# Changing a nanobody against At4g08455

The target is the Arabidopsis thaliana BTB/POZ domain-containing protein At4g08455.

Target sequence: MRCISCREEYLPRNAGTCKECYVEAGETEEELKREIDDLKAKVAFLRLSSSLDHGTSSTSRSFTDVVLIASEDNAGSPPIPAHKSVLVSRSPVFKAMLENEMEESLSGTIKISDVSYDALRTFVYYLYTAEACLDEQMACDLLVMSEKYQVKHLKSYCERFLVTKLSPDNSLMTYAFAHQHNAKHVLDAALSQIVENMDKLTKREEYMELVEKDPRLIVEIYEAYLSKQVNTAAGGTSTSKTS

Starting nanobody, numbered sequentially like the target: EVQLVESGGGLVQPGGSLRLSCAASGFTFSKYAMYWVRQAPGKGLEWVSEISSSGSYTKYPDSVKGRFTISRDNAKNTLYLQMNSLRPEDTAVYYCARDSYRPFAPTKEYFDYRGQGTLVTVSS

Structure prediction before any mutation:
């Protein structure tokens, strides 16, 4: 076992390391931990949580200049007060809406249809804090909203959560959902699951429904399946010892 | 800015006909299967019709099969519902809705957007 810093010595990944490289890796780990702690402190300083316990904080969210309303015609949802500056800084869509003197900018009201109050509240909370409490349905709701309002950080967060919930049983619907909302990380992960379970999934009712509703999705799945089969055959052939 | 705007509702006699329209904007209409759903006074939402993204496949519940015809014009971003032989039981607010796939949801017929609706009243 040899170190690269000790005259071209190279340690394969997962191979044993010399004492000097082990110490250097430990020092690098400590530097990264310190950077993480520093970043956490910076985030805590910048966070605009509604539950902040500051000496200057009141029970009121003073200086709000816009309200968001989950508008589903059964009007019972309380308005969510917010700051235009926060919305604009987090979303190019809110920036365009609020800077171009559209009805929302002039009225101070943003009505968002076909969203639950809980999803809208969680979305707004994320814009202020970069935190959201997710379950499977909330992650889907927030992913849709994050795509609509172009909040990339929230979209990535929701995608990572949904990938952790991915299974063969939900892979077809998750793929279709990710395709509708341009969720590439979820799309790729779901496609891998589908390709690995192709024989079972092509017999499911969900597969036939996709053939009827969105045949483009089926073409993409089949092309990915064929590409894997070709690459596996080519890789096995090209790596043979005789060649 | 997904928008769905229904029109064509009104008062009609039993046995009459109406044609509903839904103008879609803010998304690639041809990418989505679409629904008509309705809500009678004091009732929940009832599925009325479904059409595939291309328009090649349609579904209807028994309550309207043979009387209602869903269609779409993807070049005009418009969904239609032709309603014939109308009955008093068809009185409802009619919504067009965009189909959405939802993992982990218990129902197949999930939609993420609907319009504000158009009222159809069938009364003598």
């Amino acid at each position: 076992m040899r170190c690269i810093s000790c005259r071209e010595e190279y340690l394969p990944r997962n191979a044993g390391t010399c004492k000097e490289c082990y110490v250097e890796a430990g020092e690098t780990e400590e530097e990264l931990k310190r950077e993480i702690d520093d970043l956490k402190a910076k985030v805590a300083f910048l966070r605009l949580s509604s539950s902040l316990d500051h000496g200057t904080s009141s029970t009121s969210r003073s200086f709000t200049d816009v309200v968001l309303i989950a508008s589903e015609d059964n009007a019972g949802s309380p308005p969510i007060p917010a700051h235009k500056s926060v919305l604009v800084s987090r979303s190019p869509v809110f920036k365009a809406m609020l800077e171009n003197e559209m009805e929302e900018s002039l009225s101070g009201t943003i009505k968002i249809s076909d969203v639950s109050y809980d999803a809208l509240r969680t979305f707004v909370y994320y814009l202020y804090t970069a935190e959201a409490c997710l379950d499977e349905q909330m992650a889907c709701d927030l992913l849709v909203m994050s795509e609509k309002y172009q909040v990339k950080h929230l979209k990535s967060y929701c995608e990572r959560f949904l990938v952790t919930k991915l299974s063969p049983d939900n892979s077809l619907m998750t793929y279709a959902f990710a395709h509708q909302h341009n969720a590439k990380h979820v799309l790729d992960a779901a496609l891998s699951q589908i390709v690995e379970n192709m024989d079972k999934l092509t017999k499911r009712e969900e597969y036939m429904e996709l053939v009827e509703k969105d045949p483009r999705l089926i073409v993409e799945i089949y092309e990915a399946y064929l590409s894997k089969q070709v690459n596996t055959a080519a890789g096995g052939t090209s790596t043979s010892k005789t060649s | 800015e997904v928008q769905l705007v229904e029109s064509g509702g009104g008062l009609v006699q039993p046995g009459g006909s109406l044609r509903l329209s839904c103008a879609a904007s803010g998304f690639t209409f041809s990418k989505y299967a679409m629904y008509w759903v309705r809500q009678a006074p004091g009732k929940g939402l009832e599925w009325v019709s479904e059409i595939s993204s291309s328009g090649s496949y349609t579904k209807y519940p028994d309550s309207v099969k043979g009387r209602f015809t869903i269609s779409r014009d993807n070049a005009k971003n418009t969904l239609y519902l032709q309603m014939n032989s109308l009955r008093p039981e068809d009185t409802a607010v009619y919504y067009c809705a965009r189909d959405s796939y939802r993992p982990f949801a218990p129902t197949k017929e999930y939609f993420d957007y609907r319009g504000q609706g158009t009222l159809v009243t069938v009364s003598s």

All structures here are computer models, and the binding effects are predicted from them rather than measured.

## K31E/R102K/F104N

In the binder's CDR3, R102 bonds with target Q137 and D141, and F104 rests against E136, L162, K165 and N170. K31 in CDR1 only grazes the target. What happens when all three change?

The modelled interface deteriorates sharply, with no reliable placement of the nanobody. Losing the aromatic ring or arginine's bonding geometry could be responsible, as could the charge reversal.

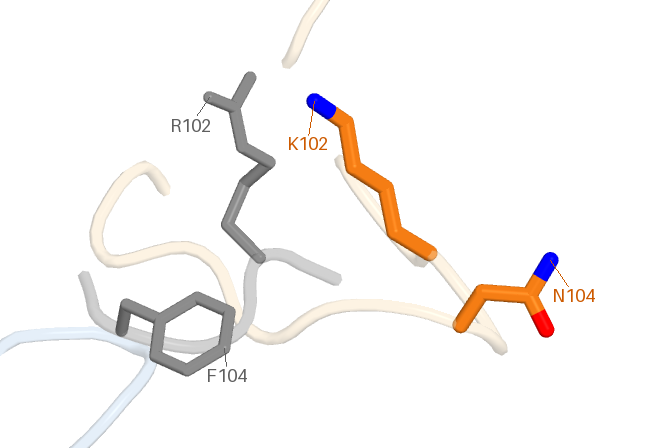
F104N and R102K, with the old binder overlaid on the new pose and no target residue near enough to draw; close-ups show old side chains in gray, new ones in orange and target residues in blue. The close-ups each come from a single predicted structure, whose polar contacts are dashed; a bond that most other predictions lack is treated as absent in the text.

## Y32T/S53W/S100N

Binder Y32 leans on target Q180, which binder S100 also brushes, while S53 hydrogen-bonds to the backbone of target K213. Does shrinking the first and enlarging the others help?

Predicted affinity falls, and the binding pose is uncertain. Lost tyrosine packing or crowding by tryptophan is a plausible cause.

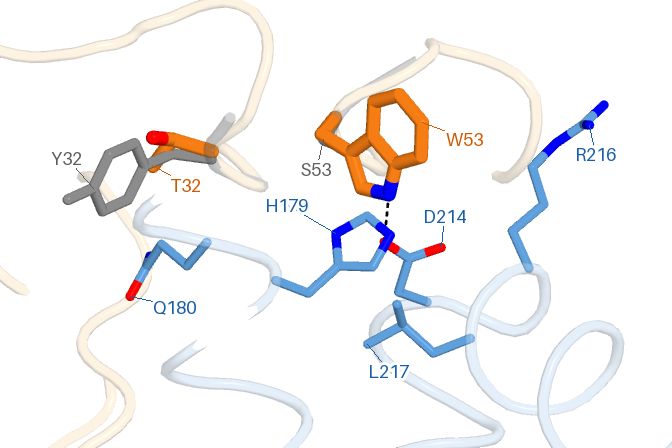
S53W and Y32T, with the old binder overlaid on the new pose, near target H179, Q180, D214 and R216.

## R98A/D99G/E109Q

Three charges leave CDR3. D99 forms a salt bridge with target K213, while R98 and E109 have no lasting target contact. Can the binder spare them?

This candidate is predicted to bind far more tightly and becomes the parent. The G99 backbone hydrogen-bonds to target Q180, and binder K31, Y57 and D112 gain packing, although R102 loses its bonds to target Q137. Glycine may let the loop settle better, but any of the three changes could contribute.

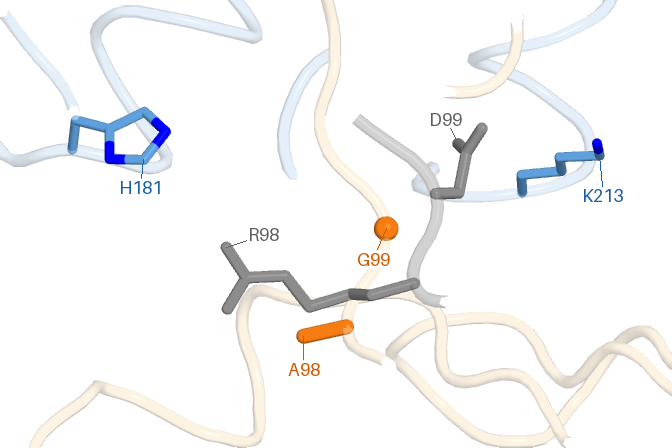
D99G and R98A near target H181 and K213.

## A33S/A105S

Binder A33 makes no consistent contact, and A105 skims target Q137. What does a hydroxyl on each add?

The pair is predicted to be harmless but no improvement, so the parent stays. Binder Y101 gains some packing, yet neither serine finds a new partner, which may explain the indifference.

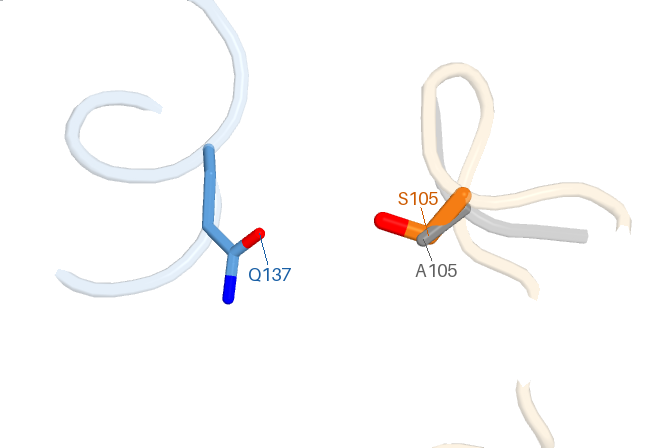
A105S beside target Q137.

## K31R

In the parent, K31 lies against target H179 and Q180 and hydrogen-bonds to N182 and the H179 backbone. Can arginine stand in?

Predicted affinity falls slightly. The hydrogen bonds survive but the packing goes, and binder Y101 loses target M173. Lysine's slimmer chain seems to fit better.

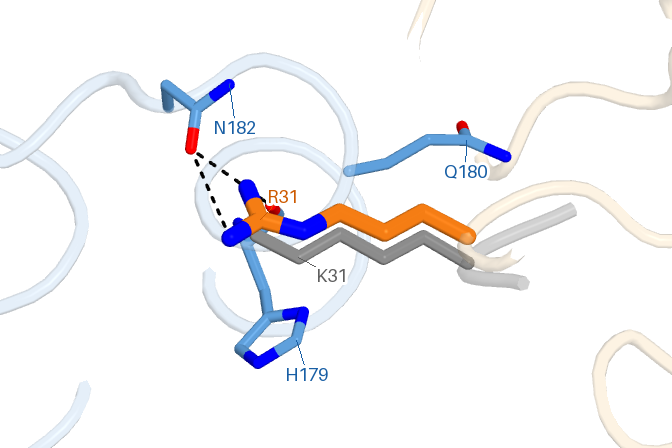
K31R with target H179, Q180 and N182.

## T28R/S30D

Neither T28 nor S30 in CDR1 steadily touches the target. Do charges here make a difference?

Predicted binding is about the same, and the changes are dropped. R28 brushes target N182 and the D30 backbone bonds to target R216. Such polar contacts may do little more than replace bonds to water.

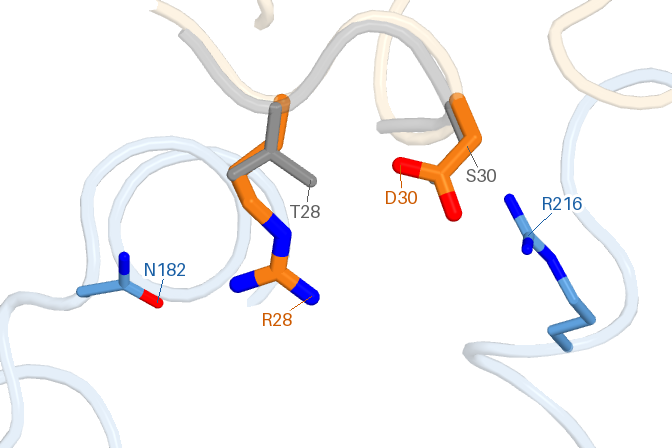
S30D and T28R near target N182 and R216.

## A33N/S53Q

Binder A33 lacks a regular partner, and S53 in CDR2 now only grazes target K213 and D214. Would longer polar side chains do better?

The candidate is predicted to bind slightly more weakly. Q53 meets target D214 and hydrogen-bonds to it, N33 makes only glancing contact, and binder Y101 loses its packing against target F177. That loss may outweigh the polar gains.

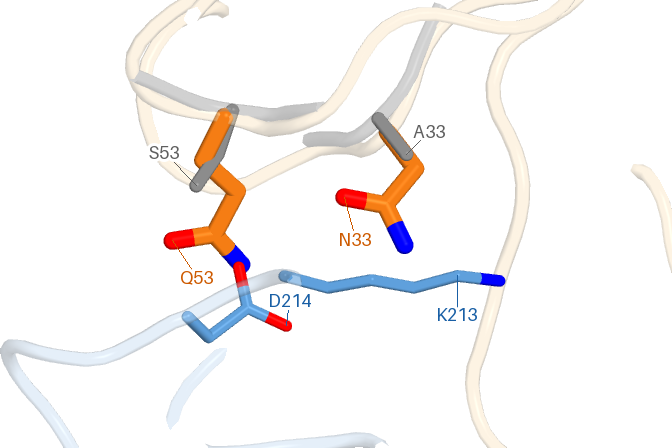
S53Q and A33N with target K213 and D214.

## T28H/S53Q/S54D/A105S/Y113W

S53Q and A105S return at their lightly touching positions. Binder T28 and S54 have no stable contacts, while Y113 rests on target K148. How does this combination fare?

The modelled interface improves slightly, and all five changes carry forward. Q53 again bonds to target D214, and this time Y101 keeps target F177 while adding Q180 and D214. W113 touches only lightly. Better seating of Y101 may be the benefit, though no single change can be credited.

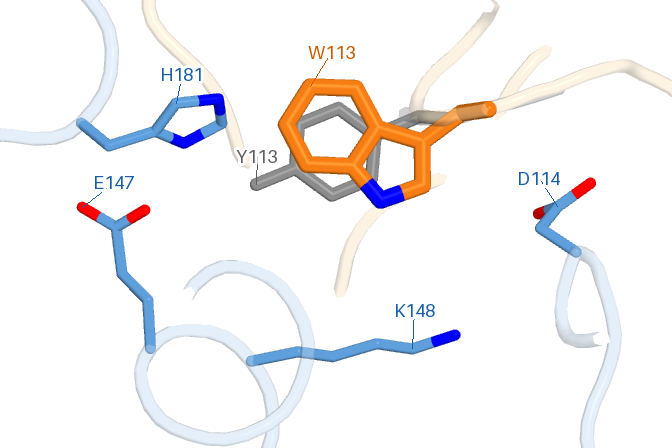
Y113W among target D114, E147, K148 and H181.

## K31S/W113K

Binder K31 hydrogen-bonds with target H179, Q180 and N182, whereas W113 just skims target D114 and K148. What follows from a serine at the first position and a lysine at the second?

Predicted affinity falls steeply. S31 bonds to target R216 instead of its former partners, and binder Y101 and Y110 lose contacts. Serine is probably too short for lysine's role, and K113 might also be repelled by target K148.

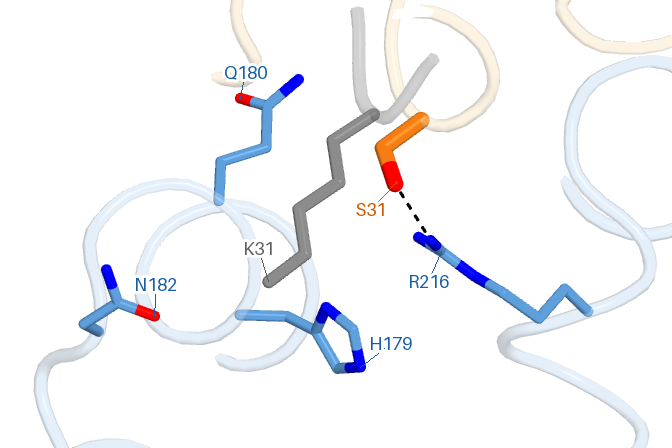
K31S with target H179, Q180, N182 and R216.

## Q53H/Y57W/P103N

In CDR2, Q53 bonds to target D214 and Y57 covers E212 and K213. In CDR3, P103 nestles among target C140, M173, T174 and F177. Are these positions open to change?

The trio is predicted to be very harmful, and no dependable pose emerges. Putting a polar amide in place of rigid proline on a largely nonpolar patch is a likely cost, though the CDR2 changes may share the blame.

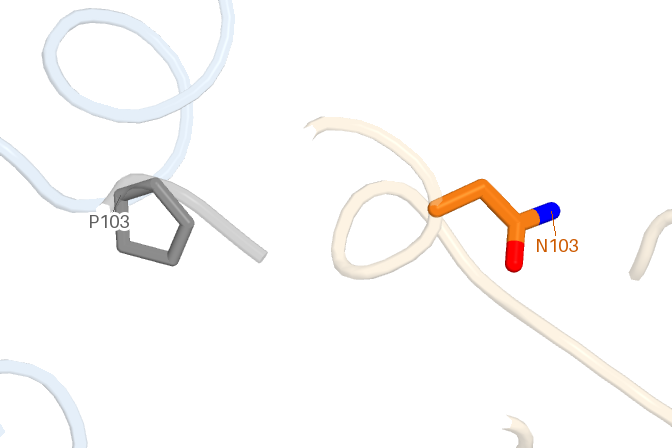
P103N, with the old binder overlaid on the new pose and no target residue within drawing range.

## S105N/Q109L/W113Y

Within CDR3, S105 grazes target Q137, W113 grazes target D114 and K148, and Q109 has no settled contact. Can changing such loosely involved residues matter?

Predicted affinity rises, making this the new parent. N105 and L109 have no steady partners, the restored Y113 merely brushes target D114 and H181, and binder F104 loses target N170. The contacts do not explain the gain.

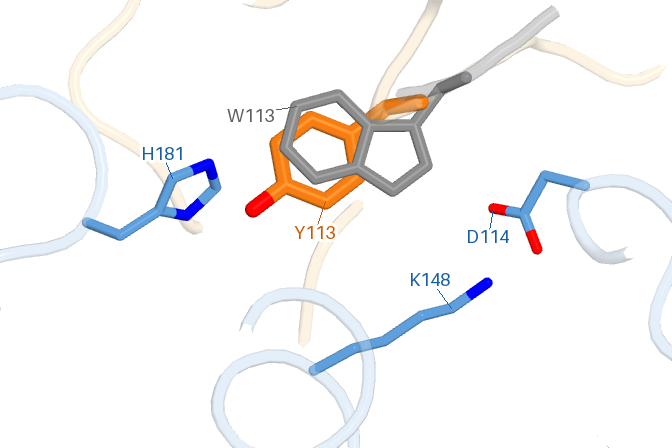
W113Y near target D114, K148 and H181.

## S52E

Binder S52 sits against target K213, which forms a salt bridge with binder E50. Does that lysine welcome a second acid?

The nanobody is predicted to bind far more weakly. E52 touches K213 without forming a salt bridge, the E50 bridge disappears, and binder Q53 loses target D214. A larger, negative side chain probably crowds and repels its acidic neighbours.

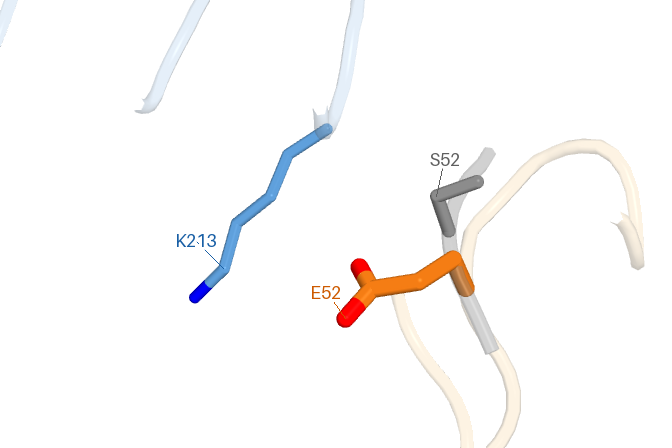
S52E beside target K213.

## F104Y

The ring of binder F104 contacts target E136, C140, L162 and K165. What does adding a hydroxyl do?

Predicted affinity holds roughly level, and the parent keeps phenylalanine. Y104 gains a hydrogen bond to target N170 but gives up L162 and K165, apparently an even trade.

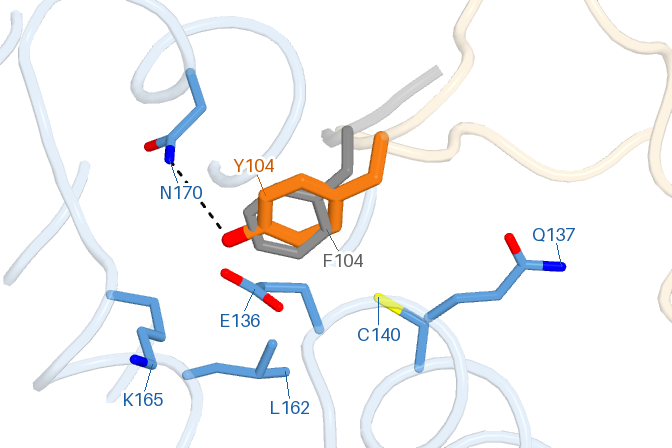
F104Y among target E136, C140, L162, K165 and N170.

## F27Y/H28K/T107Q

Binder H28 lightly touches target N182, while F27 in CDR1 and T107 in CDR3 have no persistent contacts. Does replacing them shift anything?

The changes are predicted to be neutral and are not kept. None of the new side chains engages the target steadily, which is consistent with so little effect.

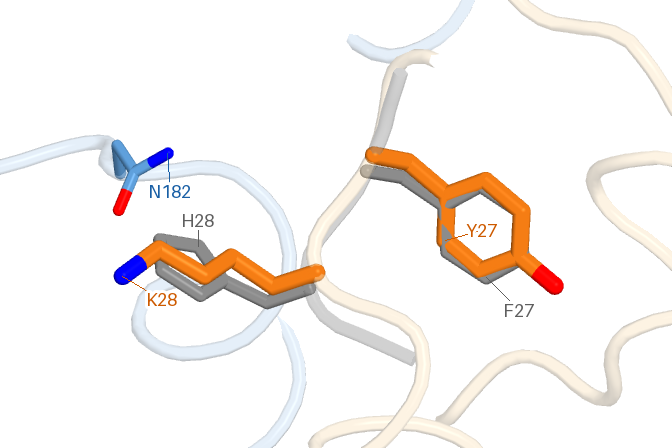
H28K and F27Y near target N182.

## What the predictions favor

The best design comes from the S105N/Q109L/W113Y candidate. It differs from the start by T28H/S53Q/S54D/R98A/D99G/A105N/E109L and is predicted to bind far more tightly, with a confidently modelled interface.

Final sequence: EVQLVESGGGLVQPGGSLRLSCAASGFHFSKYAMYWVRQAPGKGLEWVSEISQDGSYTKYPDSVKGRFTISRDNAKNTLYLQMNSLRPEDTAVYYCAAGSYRPFNPTKLYFDYRGQGTLVTVSS

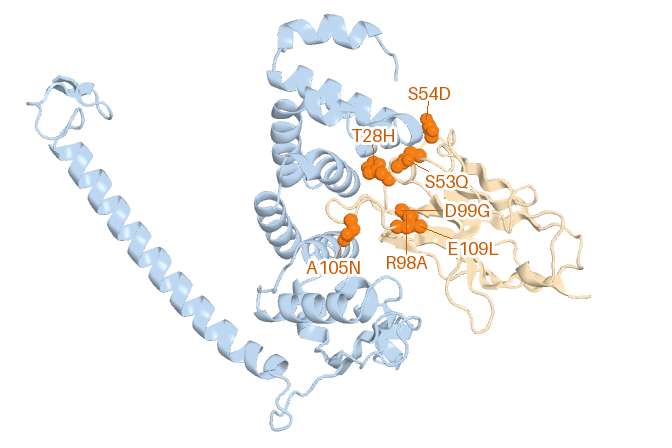
The final complex, with the target pale blue, the binder pale orange and side chains that differ from the start as orange spheres.

The predictions favor a CDR3 that lays rings against the target's helices: Y101 on M173, F177 and L210, P103 on C140 and F177, and phenylalanine or tyrosine at 104 near E136. Binder R102 adds a salt bridge to target D141, while Y110 and D112 bond to target Q137 and H181, respectively. Glycine at 99 is favored as part of a group of changes that removes charges from this loop.

Around that core, the models prefer lysine at binder position 31, reaching target H179 and N182. In CDR2 they retain acidic E50, small S52 and aromatic Y57 around target K213, with Q53 bonding to target D214.

They disfavor glutamate at 52, and combinations that replace K31 with a short or acidic residue or put asparagine at 103 or 104. An extra hydrogen bond is no guarantee of higher predicted affinity, especially when it costs existing packing.